The target is adenylyl-sulfate kinase from Pseudomonas aeruginosa.

Target sequence: MNPREHGKRSIDNETRSALKRQRPAVIWLTGLSGAGKSTIASALELALFEQKKHTFLLDGDDLRLGLCRNLGYSDEDRTENIRRIAEVAKILLEAGLIVIVATISPFSRDRRLSRELIGIEHFIEVFVDTPLSECERRDPKGLYRKARSGKIENFTGIDSIYETPAQPNITIDTLSEDPDLAVKRIISYLETNQPA

Starting minibinder sequence: GEEEVEELLSELPASVLLRFFIMYFNPIPKELKEEYRKFIEILEENYEKERIAPEVARKMAEFFRRVKEEKPSLYIVRVSKLGFLVFLAR

Co-folded model of the target and the binder:
């Protein structure tokens, strides 16, 4: 639930959510590059669409095409990237949407601040838990090879740190769970922890 | 329709399209797997190109039309995603 509006006459967040016949949430997928975040996010988006839910998928790499095009991969730029994504997610949440965020978001402090901004009751942290070695083996975009050869700097997991979430709402073990199972677990969590 | 999808595909760098196909355009109908694989190869070979060849964009748009026939929900969601990527890139 987003903060209430400050105007004299406004459509409030509960009205927007009721119009869409859904409870808004932010599903925040965190994990290494190549862990499966985008695959799970896109499968979740499709599954929710088929349930007639109103969603929006924010992928960190996509947002670097526009909103975050001026940001690099320094720790400071990564923090600012996450701050901007959280602000957009908050706006979409207030519009009554189920927001899916797929971004590495390597620093615990940035994820914590995002949770505080969005609201603990709406924020669902999903750790897509794929070991670094498996992410490198999969290497779906060839980025790990480029990072190991020095063609990419500040690559998370190679020469920049990833801080494993301490208490995520959901942990997806991608070695034992395919995307469809992961989606079912996330949807089940939404239904159980979002009362009627 | 197909012409609008072709236009969208023509406006993105090969690197962005490669990421789009790898990360978002799944699952792929089995009848289209070979054509999908060929697009991945072309995009990998042209990773640094700002735009794909017009004939490749046309063939990709035909691929989307067949996806629409096989899996309408997948088509709708992924064409919407493609449009959003173009919006961001502009």
């Amino acid at each position: 639930m987003n903060p209430r509006e400050h105007g004299k006459r406004s459509i409030d967040n509960e009205t927007r959510s009721a119009l869409k016949r859904q409870r808004p949430a932010v599903i925040w997928l965190t994990g290494l590059s190549g862990a499966g975040k985008s695959t799970i996010a896109s499968a979740l988006e499709l599954a929710l669409f088929e349930q007639k839910k109103h969603t929006f998928l924010l992928d960190g790499d996509d947002l670097r095409l526009g909103l975050c095009r001026n940001l690099g991969y320094s720790d400071e730029d990564r923090t600012e990237n996450i701050r901007r994504i959280a602000e957009v997610a908050k706006i979409l949440l207030e519009a009554g949407l189920i927001v899916i965020v797929a971004t590495i978001s390597p620093f615990s402090r940035d994820r914590r601040l995002s949770r505080e901004l969005i609201g603990i009751e709406h924020f669902i942290e999903v750790f897509v838990d794929t070991p670094l070695s498996e992410c490198e083996r999969r290497d779906p975009k060839g980025l790990y090879r480029k990072a190991r050869s020095g063609k990419i700097e500040n690559f998370t997991g190679i020469d920049s740190i990833y801080e494993t979430p301490a208490q995520p709402n959901i942990t997806i073990d991608t070695l034992s769970e395919d995307p469809d199972l992961a989606v079912k677990r996330i949807i089940s969590y939404l239904e159980t922890n979002q009362p009627a | 329709g197909e012409e609008e999808v072709e236009e969208l595909l023509s406006e993105l760098p090969a690197s962005v399209l490669l990421r789009f196909f790898i990360m978002y355009f799944n699952p792929i109908p089995k009848e289209l797997k070979e054509e999908y694989r060929k697009f991945i190869e072309i995009l990998e070979e042209n990773y640094e190109k700002e735009r794909i060849a017009p004939e490749v964009a046309r063939k990709m748009a035909e691929f989307f039309r067949r996806v629409k026939e096989e899996k309408p929900s997948l088509y709708i969601v992924r064409v919407s995603k493609l449009g959003f990527l173009v919006f961001l890139a502009r």

Every structure and outcome here is a computer prediction, with nothing measured in the laboratory.

Candidate 1 combines R58K, I76E and R78M. In binder helix 5, I76 rests on target F49, while R78 forms a salt bridge with target E45 and a hydrogen bond to the target's S42 backbone. Binder R58, in helix 4, has no persistent contact. Swap in these edits and the design ends up a much weaker predicted binder than its parent, the best design so far. No reliable pose emerges. Placing a carboxylate against an aromatic ring and removing a salt bridge are both plausible causes.

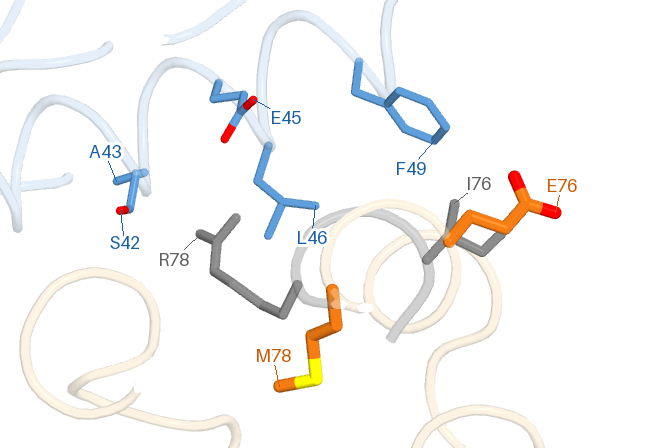
Binder edits R78M and I76E near target S42, E45 and F49, with old side chains in gray, new ones in orange and target residues in blue. Only one of the repeated predictions is pictured each time, with dashes for its possible hydrogen bonds; the description keeps to bonds found in a majority of the models.

Candidate 2 carries A89F, at a helix 5 alanine that grazes target L65 and R69. The edit is predicted to leave binding about unchanged and is not kept. The phenylalanine also only grazes target L65, suggesting that the extra bulk finds little to bury against.

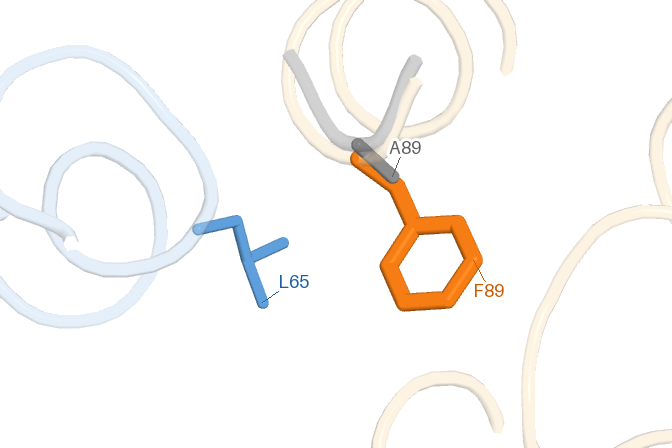
Binder edit A89F beside target L65.

Candidate 3 carries R19K in helix 2. The arginine forms salt bridges with target D59, D61 and D62 but lies near the positive target K141. Engineered into the parent, the edit preserves predicted binding and is not adopted. Lysine retains the bridges to target D59 and D62, apparently doing much the same job.

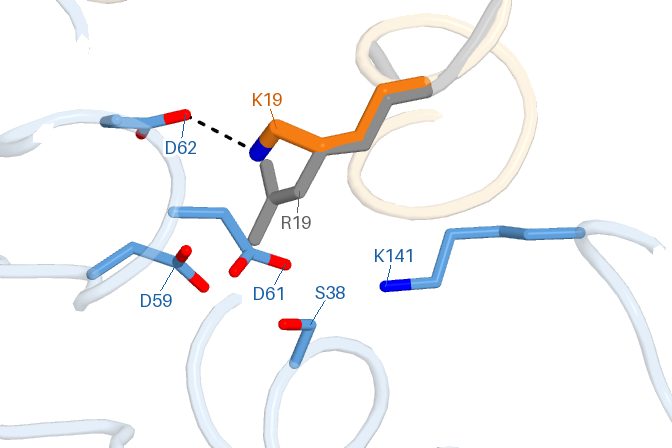
Binder edit R19K among target D59, D61, D62 and K141.

Candidate 4 combines Y24N, K81H and A89L. Binder Y24, in helix 2, lies against target S42 and hydrogen-bonds to target D62. In helix 5, K81 pairs with the same aspartate, and A89 makes only glancing contact. What this variant does to predicted binding is reduce it sharply, so the parent stays. The binder cannot be placed with confidence, perhaps because two partners of target D62 are shortened at once.

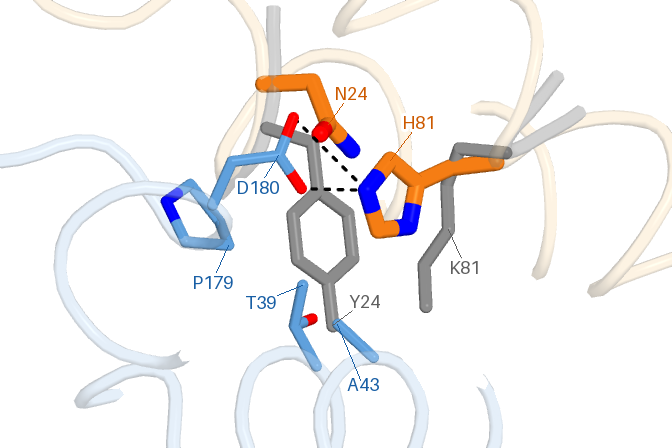
Binder edits Y24N and K81H, with the parent overlaid on the candidate's pose, shown with target T39, A43, P179 and D180.

Candidate 5 carries R19N, removing the charge that sits between the three target aspartates and target K141. The predicted verdict is slightly favorable, and this becomes the parent. Asparagine gives up the salt bridges and settles against target K141. Relief of charge repulsion may narrowly outweigh that loss, a relief lysine could not offer.

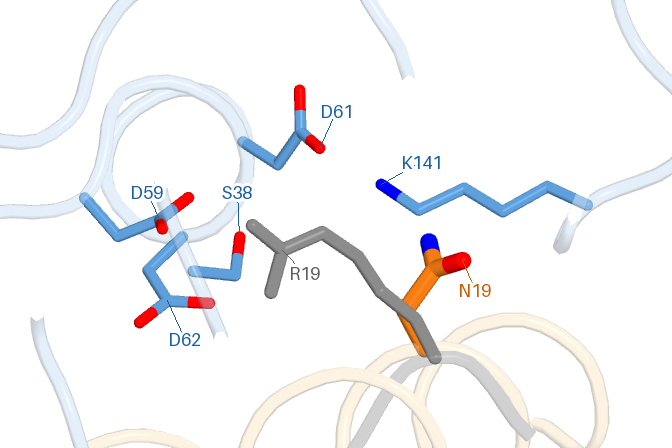
Binder edit R19N among target D59, D61, D62 and K141.

Candidate 6 combines M23K, K38E and K81Y. Binder M23, in helix 2, touches target S38 and makes a backbone hydrogen bond to target S42. Binder K81 now hydrogen-bonds to the backbone of target L57, while K38, in helix 3, has no lasting contact. With these edits swapped in, the design ends up a stronger predicted binder and becomes the parent. Binder K23 stays against target S38 and bridges to target D59 and D62. Binder Y81 lies against target L57 and D62, hydrogen-bonding to the latter. Renewed charge pairing with the acidic patch and added ring packing may both contribute.

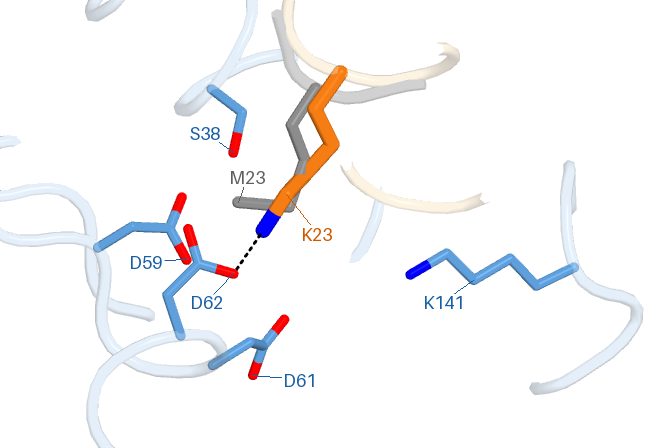
Binder edit M23K near target S38, D59, D61 and D62.

Candidate 7 carries P54E, at a helix 4 position with no regular target partner. Binding is predicted to stay about the same, and the edit is dropped. The glutamate likewise finds no partner, which probably accounts for the result.

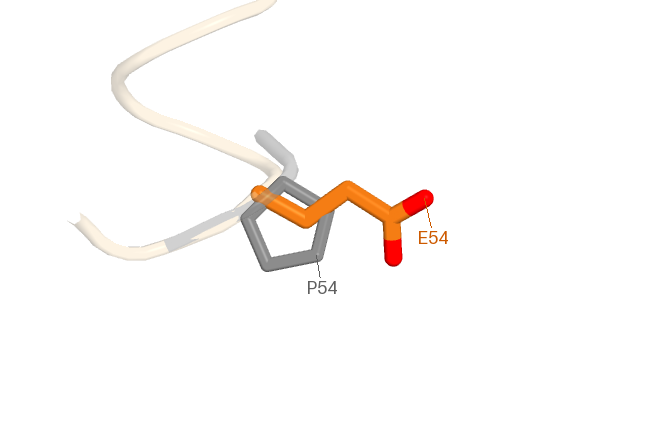
Binder edit P54E, with no target residue close enough to show.

Candidate 8 combines N19R, K23M, E69K and Y81R. In the parent, N19 touches target K141, K23 pairs with target D59 and D62, and Y81 engages target L57 and D62. Binder E69, in helix 4, has no stable contact. Built into the parent, the edits preserve modelled binding and are not retained. Binder R19 takes over the bridges to target D59 and D62, while R81 holds target L57 and pairs with target E45 and D62. The acidic patch seems able to accept its positive partner from either binder position 19 or 23.

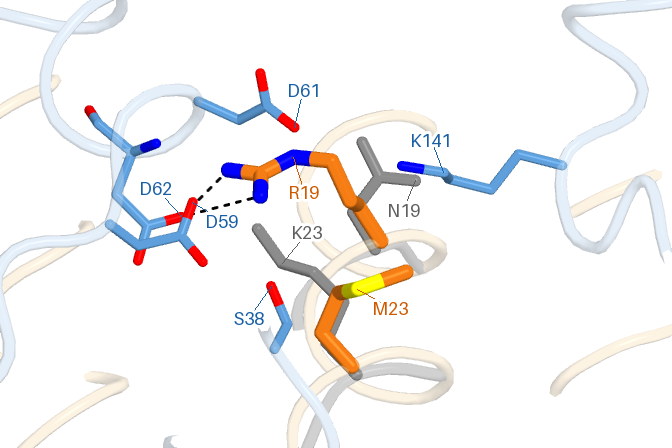
Binder edits K23M and N19R near target S38, D59, D62 and K141.

Candidate 9 carries N26Y, at a helix 2 asparagine with no consistent target contact. What the edit does to predicted binding is essentially nothing, and the parent stands. The tyrosine reaches target T39, A43 and P179, but this added surface is apparently not enough on its own.

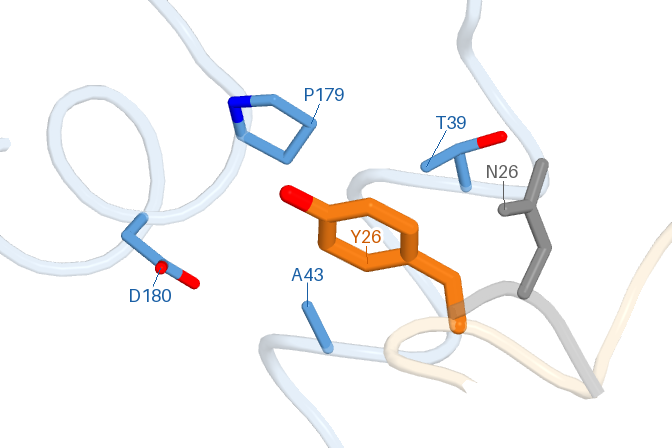
Binder edit N26Y near target T39, A43, P179 and D180.

Candidate 10 combines S73D, I76E and R78M in helix 5. Binder S73 touches target F49 and E50, I76 rests on target F49, and R78 engages target S42 and E45. The computed verdict is strongly unfavorable, and the edits are discarded. No dependable pose is found. Adding two acids and removing a base probably repels target E45 and E50 and spoils the packing on target F49.

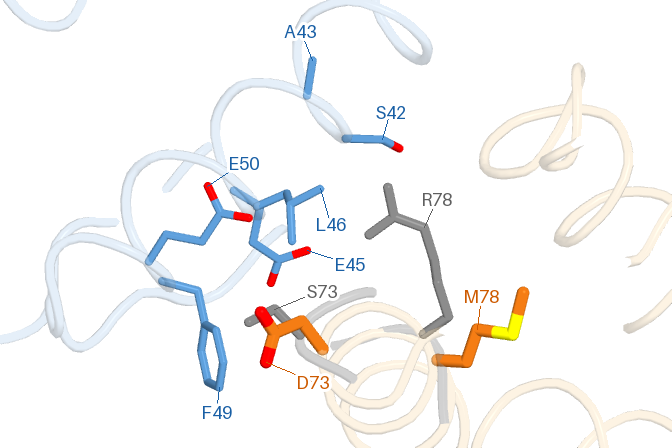
Binder edits S73D and R78M near target S42, E45, F49 and E50.

Candidate 11 combines N19R, L32Y and A57V. Binder N19 touches target K141, whereas L32 in helix 3 and A57 in helix 4 have no sustained contact. Swap these in and the design ends up a far weaker predicted binder, leaving the parent in place. Binder R19 pairs with target D62, K23 shifts from target D62 to D61, and Y24 loses contacts with target S42 and D59. The two positive side chains may compete, or the larger residues at 32 and 57 may disturb the binder's fold. The contacts do not settle which.

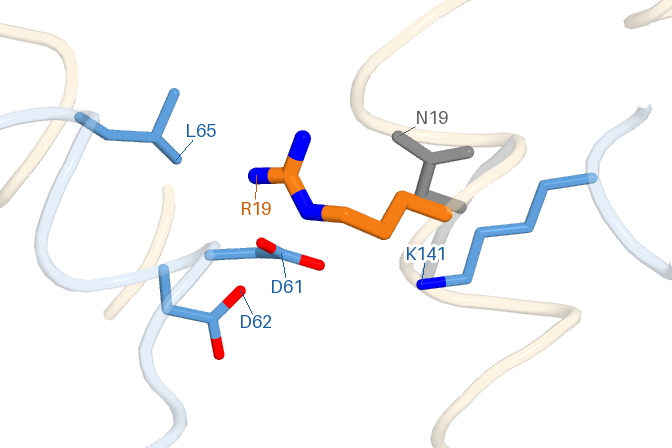
Binder edit N19R near target D61, D62, L65 and K141.

Candidate 12 carries E69K alone, at a helix 4 glutamate that does not engage the target. The edit is predicted to leave binding essentially unchanged and is not kept. Lysine makes no stable contact either, so the charge here seems to matter little.

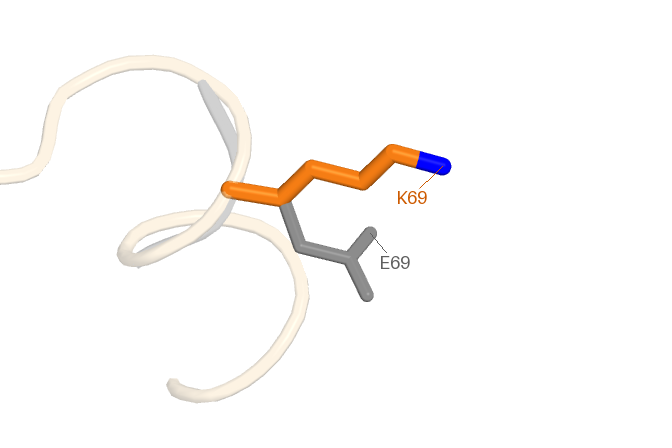
Binder edit E69K, with no target residue near enough to draw.

Candidate 13 carries Y81K, restoring the starting residue where tyrosine engages target L57 and D62. Introduced into the parent, the edit greatly loosens predicted binding, so tyrosine stays. Lysine pairs with target E45 instead, and binder Y24 and L88 also lose contacts. Since arginine is tolerated in candidate 8, albeit among other edits, the likely requirement is contact with target L57 and D62 more than an aromatic ring as such.

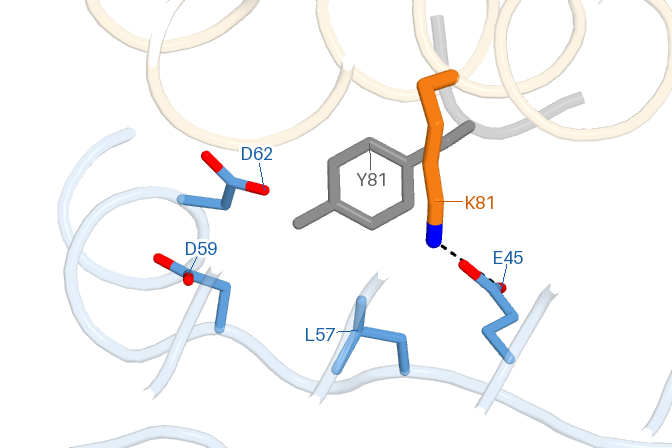
Binder edit Y81K among target E45, L57, D59 and D62.

Candidate 14 combines I22E and N26Y in helix 2 with G83R in helix 5. None of the old residues contacts the target consistently. The effect on predicted binding is negligible, and the parent is retained. Binder E22 forms a salt bridge with target K141, and Y26 lies against target T39, A43 and P179. These gains may be offset as binder K23 and Y24 lose their bonds to target D62.

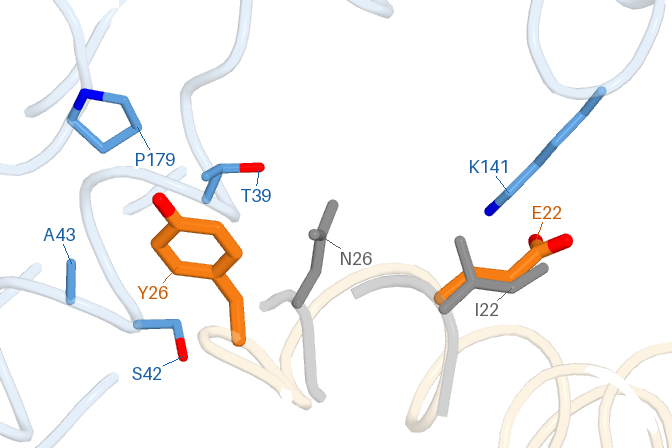
Binder edits N26Y and I22E near target T39, A43, K141 and P179.

Candidate 15 combines N19R, I22E, N26Y and P27A, all in helix 2. Of the old residues, only N19 has a regular partner, target K141. The predicted verdict is favorable, and all four edits pass into the new parent. Binder R19 touches target D61 and pairs with target D62, while K23 keeps its own bridges, so the two positive charges can coexist. Binder Y26 lies against target T39, P179 and D180 and hydrogen-bonds to the last. Binder E22 only brushes target T39 and K141, as A27 does target L46. Replacing proline may let the helix seat the tyrosine better, but no variant isolates that edit.

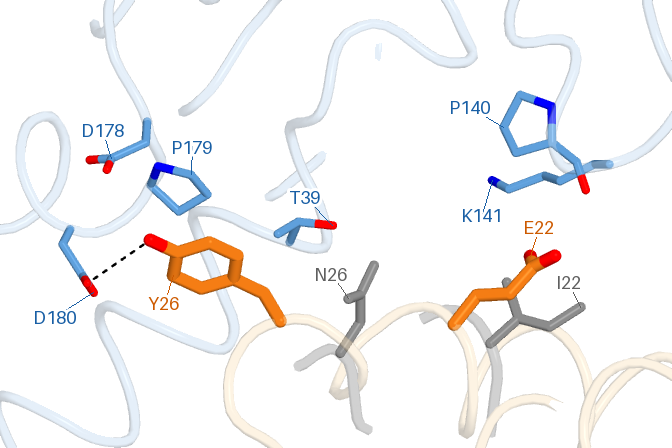
Binder edits N26Y and I22E near target T39, K141, P179 and D180.

Candidate 16 combines I76M, V77N, L88N and A89T in helix 5. Binder I76 and V77 cover target F49, with V77 also touching target E45 and L46. Binder L88 lies against target D62 and L63 and makes a backbone hydrogen bond to target R69, while A89 skims target L65 and R69. With these edits swapped in, the design ends up a much weaker predicted binder and is set aside. Binder M76 scarcely reaches target F49, N77 retains only target L46, N88 bonds to the target's D62 backbone, and T89 touches target L65. Lost nonpolar packing at two sites along the helix is the likely cost.

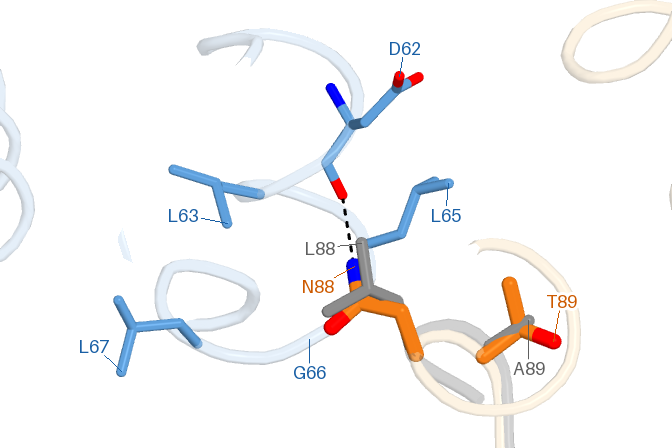
Binder edits L88N and A89T near target D62, L63 and L65.

Candidate 17 carries I76W, enlarging the helix 5 residue that rests on target F49. Binding is predicted to remain about the same, and isoleucine is kept. Tryptophan makes only marginal contact with that ring, suggesting that the position tolerates a larger hydrophobic residue without profiting from it.

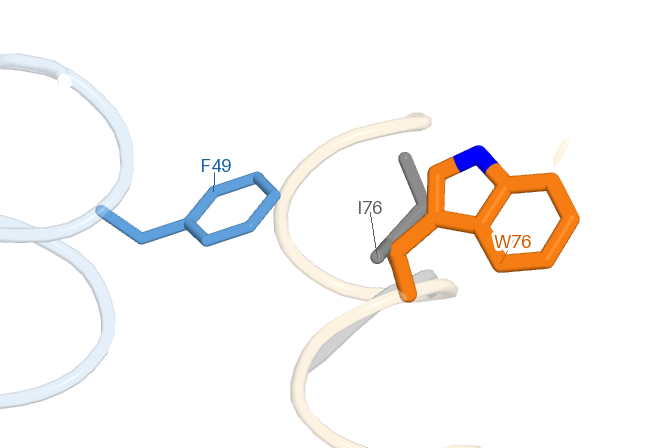
Binder edit I76W beside target F49.

The best design overall is candidate 15, which has a confidently modelled interface and is predicted to bind far better than the start. It carries I22E, M23K, N26Y, P27A, K38E and K81Y, with position 19 back at its original arginine.

Final minibinder sequence: GEEEVEELLSELPASVLLRFFEKYFYAIPKELKEEYREFIEILEENYEKERIAPEVARKMAEFFRRVKEEKPSLYIVRVSYLGFLVFLAR

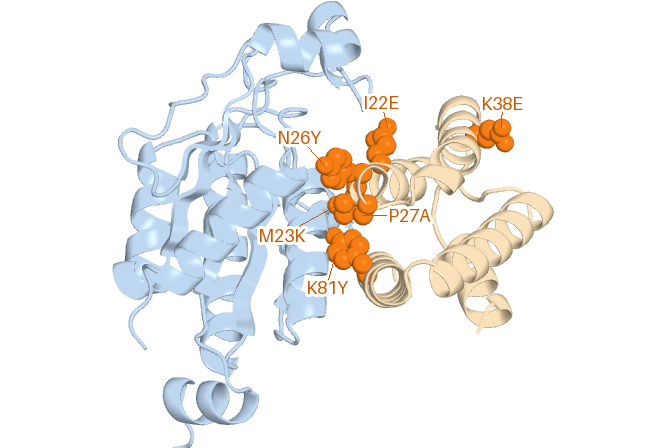
The final complex, with the target in pale blue, the binder in pale orange and side chains that differ from the start as orange spheres.

The predictions favor a binder that surrounds the target's acidic patch, especially D62, from helices 2 and 5. Long positive side chains at binder positions 19 and 23 suit this patch, although the value of a charge at 19 depends on the accompanying edits. Position 81 favors a side chain that reaches both target L57 and D62, and tyrosine does far better there than lysine when K23 is present. Binder tyrosines 24 and 26 combine packing with hydrogen bonds, the first at target S42 and E45 and the second at target T39, P179 and D180. Binder Y26 accompanies a gain only together with R19, E22 and A27.

Along helix 5, the predictions favor keeping hydrophobic side chains: binder L74, I76 and V77 over target L46 and F49, and binder F84, L85 and L88 over target F56, D62 and L63. Single edits at binder positions 54 and 69, or extra bulk at 76 and 89, bring no predicted benefit. The changes to avoid, inferred from combined edits, are acids facing target E45, F49 and E50, polar replacements for binder V77 and L88, and shorter side chains at binder positions 24 and 81.